Scientist: The target is an ATP-dependent DNA ligase family profile domain-containing protein from Heterotrichida.

Target sequence: MDSNDQNFRSSQRNTKRKAQQDDSDESVTEEIIEVEDLPKKRFRTQAPKTKVKLPRTIQVLLAKNREDKDPTGWWLSEKLDGVRCYWNGKSFMSRLNNKYSAPSFFTDGLPDSVSLDGELWLGRKMFQECVSIAKSHDNEKHDMTRWHRMTYMIFDSPSLNMPFEERIEFLKNLIPSCNNPYIELVEQKICKGEEHLLDELDRVEELGGEGLMLRKPKSLYENRRSDTLLKVKTFCDGEAVVIGYEKGKGKNTGVVGALKVRNKDGVEFKVGSGLNDQERARPPKIGSTITYKFQELSKDGKPRFPTYLRERTDANL

Starting binder: MLGGTPAERAERERRFRELKAELYAAVAQGSPKAVRLVIILSKERFRNGSVSFETLDKIRRALDA

Folding the sequences together gives this model.
Amino acid sequence: MDSNDQNFRSSQRNTKRKAQQDDSDESVTEEIIEVEDLPKKRFRTQAPKTKVKLPRTIQVLLAKNREDKDPTGWWLSEKLDGVRCYWNGKSFMSRLNNKYSAPSFFTDGLPDSVSLDGELWLGRKMFQECVSIAKSHDNEKHDMTRWHRMTYMIFDSPSLNMPFEERIEFLKNLIPSCNNPYIELVEQKICKGEEHLLDELDRVEELGGEGLMLRKPKSLYENRRSDTLLKVKTFCDGEAVVIGYEKGKGKNTGVVGALKVRNKDGVEFKVGSGLNDQERARPPKIGSTITYKFQELSKDGKPRFPTYLRERTDANL
Amino acid sequence: MLGGTPAERAERERRFRELKAELYAAVAQGSPKAVRLVIILSKERFRNGSVSFETLDKIRRALDA
Repeated sequence: MDSNDQNFRSSQRNTKRKAQQDDSDESVTEEIIEVEDLPKKRFRTQAPKTKVKLPRTIQVLLAKNREDKDPTGWWLSEKLDGVRCYWNGKSFMSRLNNKYSAPSFFTDGLPDSVSLDGELWLGRKMFQECVSIAKSHDNEKHDMTRWHRMTYMIFDSPSLNMPFEERIEFLKNLIPSCNNPYIELVEQKICKGEEHLLDELDRVEELGGEGLMLRKPKSLYENRRSDTLLKVKTFCDGEAVVIGYEKGKGKNTGVVGALKVRNKDGVEFKVGSGLNDQERARPPKIGSTITYKFQELSKDGKPRFPTYLRERTDANL
Repeated sequence: MLGGTPAERAERERRFRELKAELYAAVAQGSPKAVRLVIILSKERFRNGSVSFETLDKIRRALDA
């Protein structure tokens, strides 16, 4: 969910302007319900018609790092390692507001008058294949039946102007009524404090999960990066563009020893740990975006002990 | 925020919760009308911090029709 947003901010179209335009009240029905009177004859007059128009694109709510925030009372869920997906009432949209080519069987039954926010997910440790399926197109002769393996994991509804708890309660009622076997509501539970958070983080990571999310109680949906949604991982991570390679030595003679990279702040550094043998032989191309983990930033802003995690193959989604 | 006495504010909140529960039950039964009514309810609550008696009555009548 949150890992999508970091490497797209500097490279992309003016998404903020587009989301701002789409967030206007013009995107939601402005009609007031006209209620029929209750006398028998007058109560049988036509119920007022309501029109709901949802913004086709939005700036989705993006997480910040938890850092040392007290998690007591926040809503806790697993951080799903897939691709962000906004349901706009008609189509699935990526974080960058590009349309996914989801087959009709996957989206059948989804509502036309309420929007959804969630993650397309193939399971833990399946990020690259998840991205491959999400990028599939009928006109590219891709196998679209792979979408049967996906789940749309829903955790919010941007169109509901109510506190988070009420948005979740609404979704608990809505999702079963869609009669769609490919969608699920993400489990949310109240965090009891730091010990509970760390125990849950250990449990999730032991299962191969990426980490946790914390949601501020009673918060409204915000169409921006916001401290109402926090990501929790054992280590820090960052994104950088590959700008070169350094030759391997010793057992890595003849392959890549380290990636030379530049992050969004313009800081250049090397990432030599975390590449497997296949990646050393066939490294991410120059110009591609990668994810790395690190312990902390130096006073010069360089990541300390950077370790390669993966290529961000979802960069164009 | 809508005005009124503390008793009026409490009654609006009580009626809001009652109406919301009925709307959510109708949503669970697959009512497209109920889904649209929740959106309208949420817009009023966001705009004003609460939902007026007029809007509560209008939504009640629409749900019961």

Colleague: Every structure and binding outcome here is computed rather than measured.

Scientist: Should K58Y go into the affinity-maturation round?

Colleague: No; it is predicted to undermine binding. It trades a flexible positive side chain in the binder's third helix for an aromatic ring. Neither version settles reliably on the target, so contacts can't explain the decline.

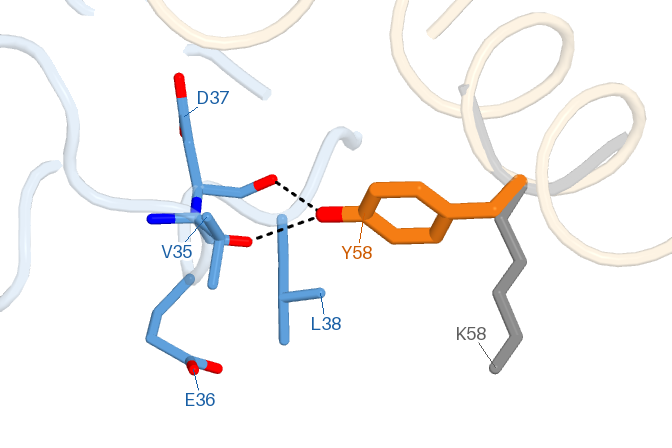
K58Y near target Val35, Glu36, Asp37 and Leu38, with the old side chain gray, the new one orange and target residues blue. Dashes in these pictures mark polar contacts in a single prediction; only those that persist from model to model count as bonds in the text.

Scientist: If Y24D were adopted, would it be worth keeping for binding purposes?

Colleague: No, predicted binding declines. A large aromatic residue in the binder's first helix becomes a small acid, but the placement is uncertain before and after.

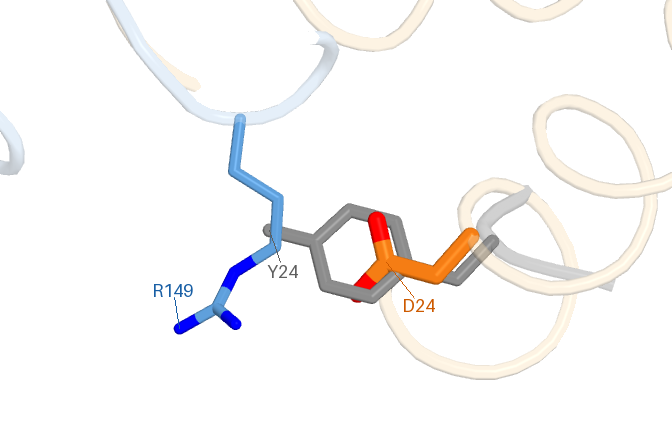
Y24D, shown with target Arg149.

Scientist: Suppose someone swapped in K58R. Would that be an upgrade?

Colleague: No, a predicted downgrade. Arginine preserves the binder's positive charge here, yet fares worse than lysine, as tyrosine does. There is still no dependable binding geometry to say why.

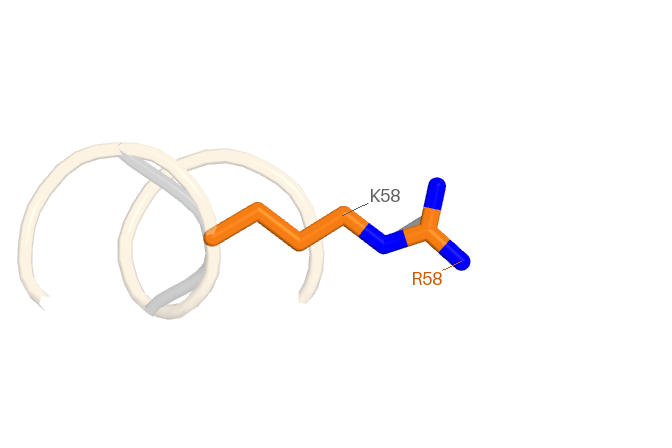
K58R, with no target residue close enough to be drawn.

Scientist: Is it correct to say that F46Y outperforms the incumbent, our best design so far?

Colleague: Incorrect; it underperforms in the predictions. It adds a hydroxyl to a ring in the binder's second helix, and the binder still finds no definite site.

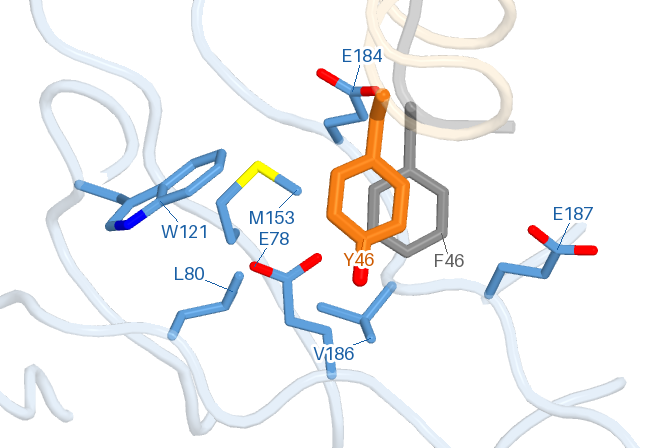
F46Y among target residues including Leu80, Trp121, Met153 and Val186.

Scientist: Would F46Q be a step backward?

Colleague: Yes, modelled binding worsens. Replacing that ring with a polar amide leaves the placement unresolved too, so I can't point to a lost contact.

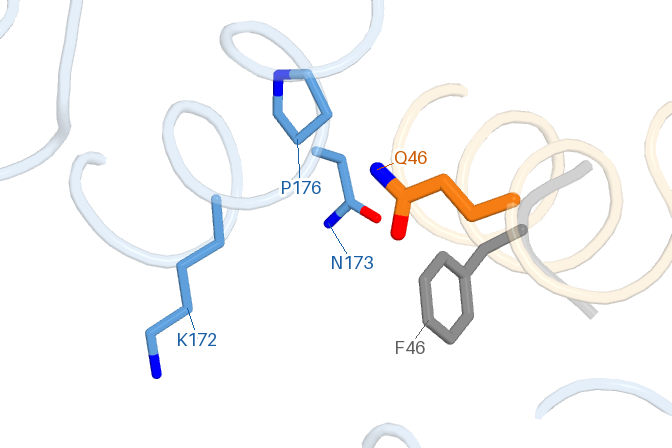
F46Q near target Lys172, Asn173 and Pro176.

Scientist: I'm deciding whether to order Y24H+V27L. Does it bind better or worse than the incumbent?

Colleague: Worse; expected binding drops. The binder's first helix gets a smaller, more polar ring and a larger aliphatic side chain. With both changing together and no trustworthy docking, neither can be singled out.

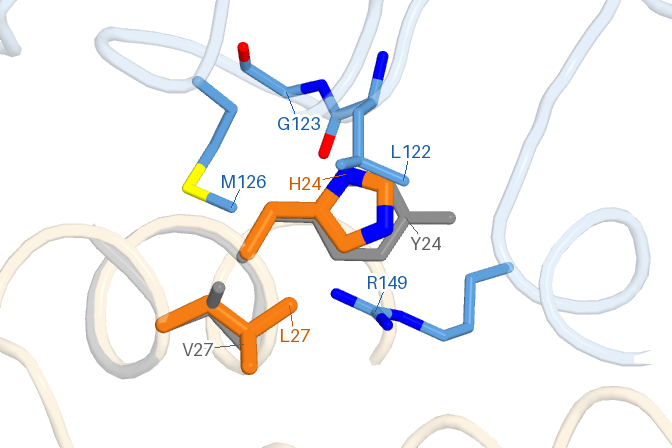
Y24H+V27L near target Leu122, Gly123, Met126 and Arg149.

Scientist: Should R36Q go into affinity maturation?

Colleague: No; it seems to weaken binding in the model. It removes a positive charge from the binder's second helix while keeping the position polar. The interface remains undefined, and the starting design is still the incumbent.

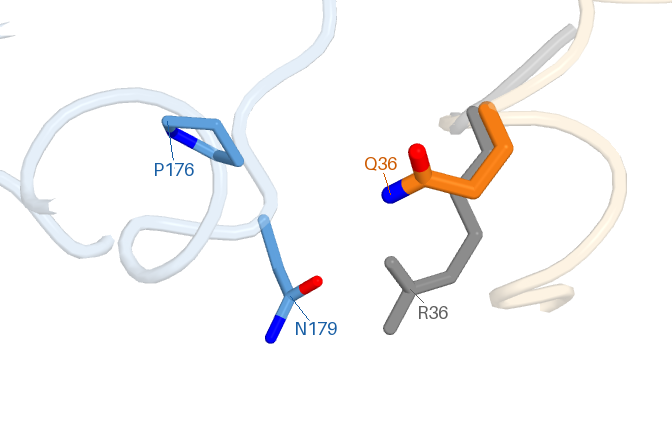
R36Q near target Pro176 and Asn179.

Scientist: Would K43D+T55S be worth keeping?

Colleague: Yes, predicted binding improves greatly, and this mutant becomes the incumbent. The binder now has a well-defined position. Its Asp43, in the second helix, hydrogen-bonds to Asn161 in a target loop, while its Ser55, in the third helix, makes no lasting contact with the target.

A carboxylate can accept a hydrogen bond from asparagine, which lysine cannot. That makes Asp43 the tempting explanation, but neither substitution is tested alone, so the credit belongs to the pair.

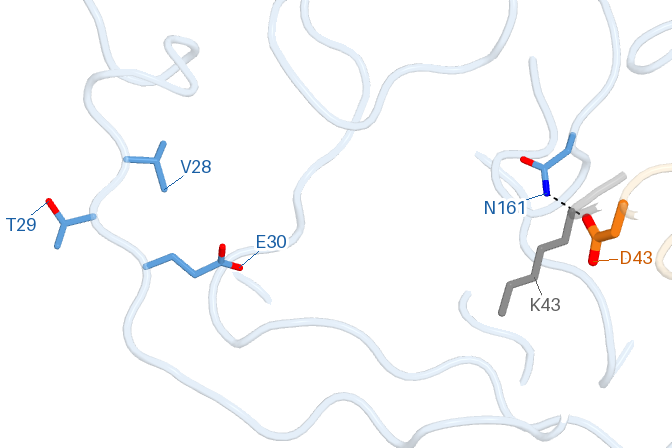
K43D with target Val28, Thr29, Glu30 and Asn161.

Scientist: Suppose someone swapped Y24D into this new incumbent. Would that be an upgrade?

Colleague: No, a large predicted downgrade. The binder's Tyr24 lies against Glu169 and Phe170 on a target helix and hydrogen-bonds to the backbone of target Glu166. With aspartate, the binder loses its defined placement. Presumably the short acid can't replace the ring's surface or reach, and it brings negative charge toward the target's glutamates.

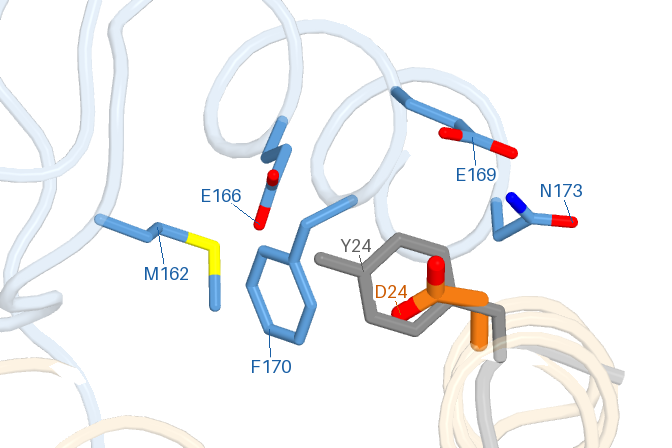
Y24D with target Met162, Glu166, Glu169, Phe170 and Asn173.

Scientist: Is it correct that F46Q, on this background, outperforms the incumbent?

Colleague: Incorrect; it is predicted to underperform badly. The binder's Phe46 rests against Asn161 and Leu220 in the target's loops, and with glutamine no reliable complex emerges. A nonpolar ring probably suits the leucine better than an amide does. Tyrosine also loses in the starting design, so aromatic character alone may not suffice, though that comparison lacks a settled interface.

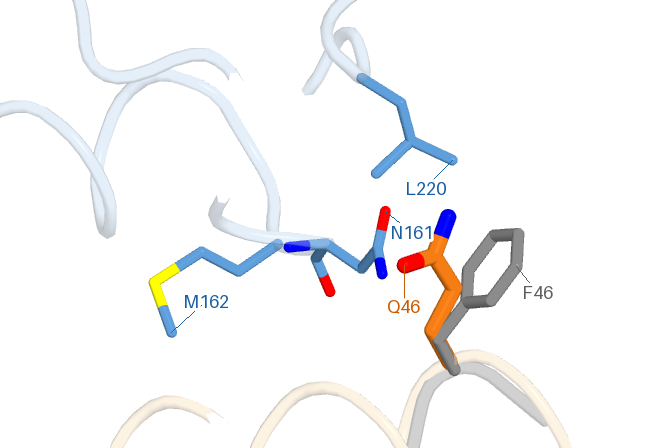
F46Q with target Asn161, Met162 and Leu220.

Scientist: Would R36M be a step backward?

Colleague: No, a predicted step forward, and it is carried on. The binder's Arg36 leans on target Ser113; with Met36, the binder shifts and this side chain meets target Pro48 and Val52. A flexible, nonpolar chain plausibly suits those hydrophobic partners. Glutamine doesn't help in the starting design, which hints that simply removing the charge isn't enough, although the backgrounds differ.

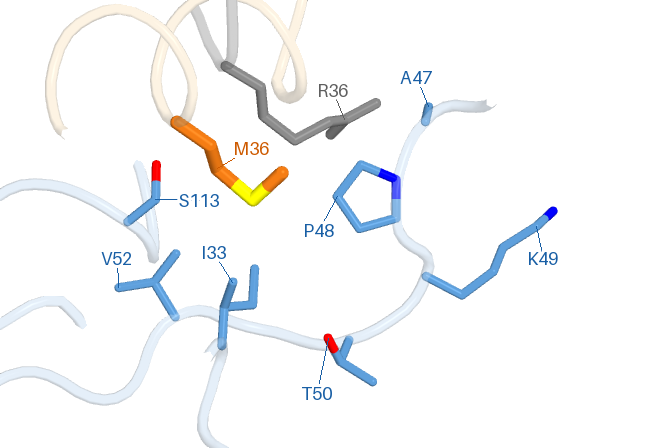
R36M with target residues including Pro48, Thr50, Val52 and Ser113.

Scientist: Before I order V38N, does it bind better or worse than the incumbent?

Colleague: Much worse; computed binding drops sharply. The binder's Val38, in the second helix, sits against target Phe170, and with asparagine the placement becomes uncertain. The likely cost is putting a polar amide, which needs hydrogen-bond partners, against an aromatic ring. Asparagine is also a poor helix former.

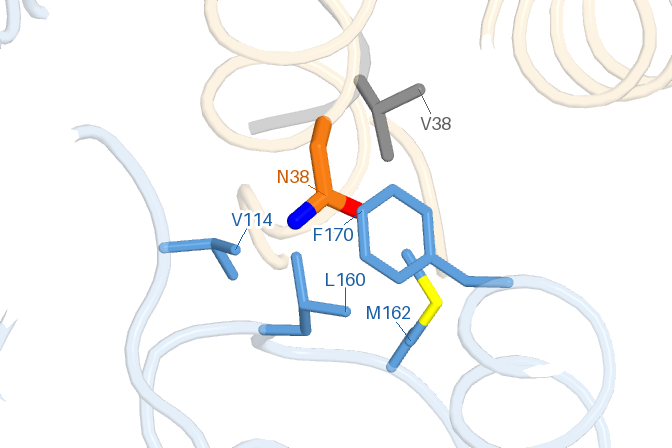
V38N with target Val114, Leu160, Met162 and Phe170.

Scientist: Should I39V go into affinity maturation?

Colleague: Yes; it gives a large predicted boost and joins the incumbent. The binder's Ile39, also in the second helix, only grazes target Ser113 and Leu160. Val39 brushes those loop residues and target Val114, and the binder moves on the surface. Such light contacts don't explain so large a gain. Perhaps removing a methyl group lets the whole helix sit more comfortably.

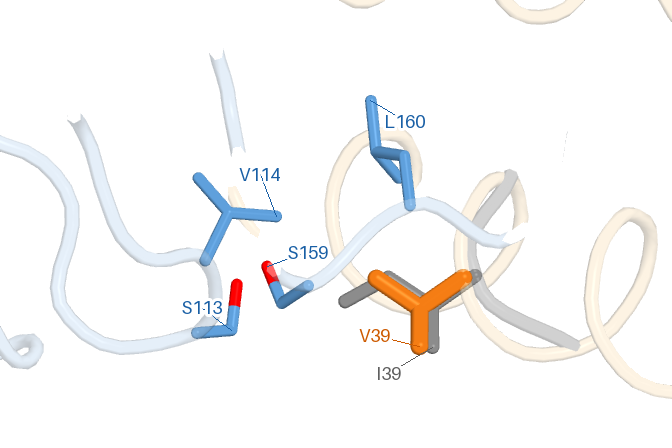
I39V with target Ser113, Val114, Ser159 and Leu160.

Scientist: If K20L were adopted, would it be worth keeping?

Colleague: Yes, modelled binding improves, so it stays. The binder's Lys20, in the first helix, forms a salt bridge with target Glu166. Leu20 gives that up and makes only slight contact with target Met162 and Glu166. But the binder repositions, and its Arg17, about a turn away, now pairs with Glu166. My inference is that the glutamate keeps a positive partner while leucine offers a nonpolar surface beside the methionine.

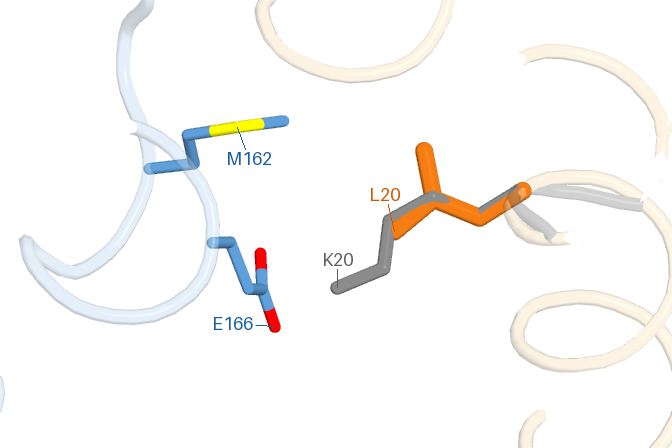
K20L with target Met162 and Glu166.

Scientist: Suppose someone swapped in I59T. Would that be an upgrade?

Colleague: No, a large downgrade in predicted binding. The binder's Ile59, in the third helix, has no persistent target contact, yet with threonine the binder no longer docks convincingly. Interface contacts don't account for that. Isoleucine may help hold the binder's helices together, a job the smaller, more polar threonine would do poorly.

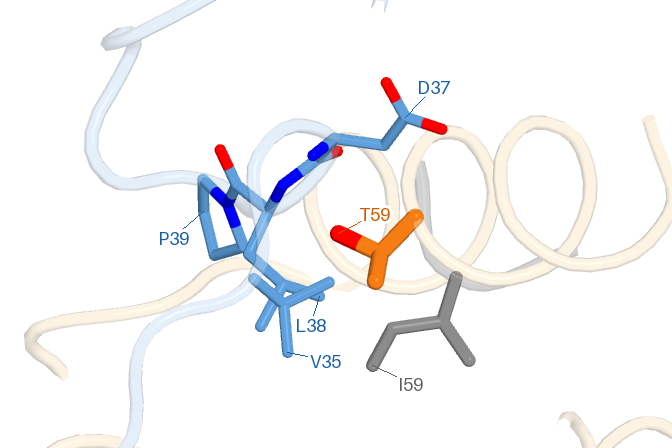
I59T with target Val35, Asp37, Leu38 and Pro39.

Scientist: Which design is best overall?

Colleague: The one carrying K20L+R36M+I39V+K43D+T55S. It is predicted to bind far better than the starting design, with a confidently modelled interface.

Final binder: MLGGTPAERAERERRFRELLAELYAAVAQGSPKAVMLVVILSDERFRNGSVSFESLDKIRRALDA

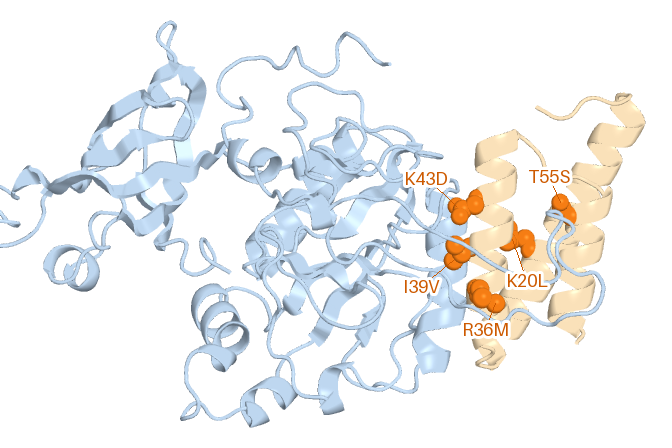
The final complex, with the target pale blue, the binder pale orange and the side chains that differ from the start as orange spheres.

Scientist: So what does this target want from a binder?

Colleague: The predictions favor nonpolar coverage around target Phe170, supplied by the binder's Tyr24, Val27 and Val38. Tyr24 also hydrogen-bonds to the backbone of target Glu166. Val27 reaches target Asn173 and Leu174, and its backbone hydrogen-bonds to target Ser177.

Along the target's loops, they favor hydrophobic side chains of the proper size on the binder's second helix. In the final model, binder Met36 meets target Val35, Thr50 and Val52, and binder Val39, preferred over isoleucine, meets target Val52 and Val114. Binder Val35 lies against target Val114, binder Ile40 against target Ile33 and Val35, and binder Phe46 against target Asn161 and Leu220.

Polar groups have specific partners. The binder's Arg17 and Arg45 form salt bridges with target Glu166, with leucine preferred over lysine at binder position 20. Binder Asp43 hydrogen-bonds to target Asn161, though its benefit is seen only together with Ser55.

The predictions argue against aspartate at binder position 24, asparagine at 38 and glutamine at 46. More tentatively, they favor keeping binder Lys58, which ends up against target Asp37. They also disfavor threonine in place of binder Ile59, so a residue without steady target contact isn't necessarily free to change.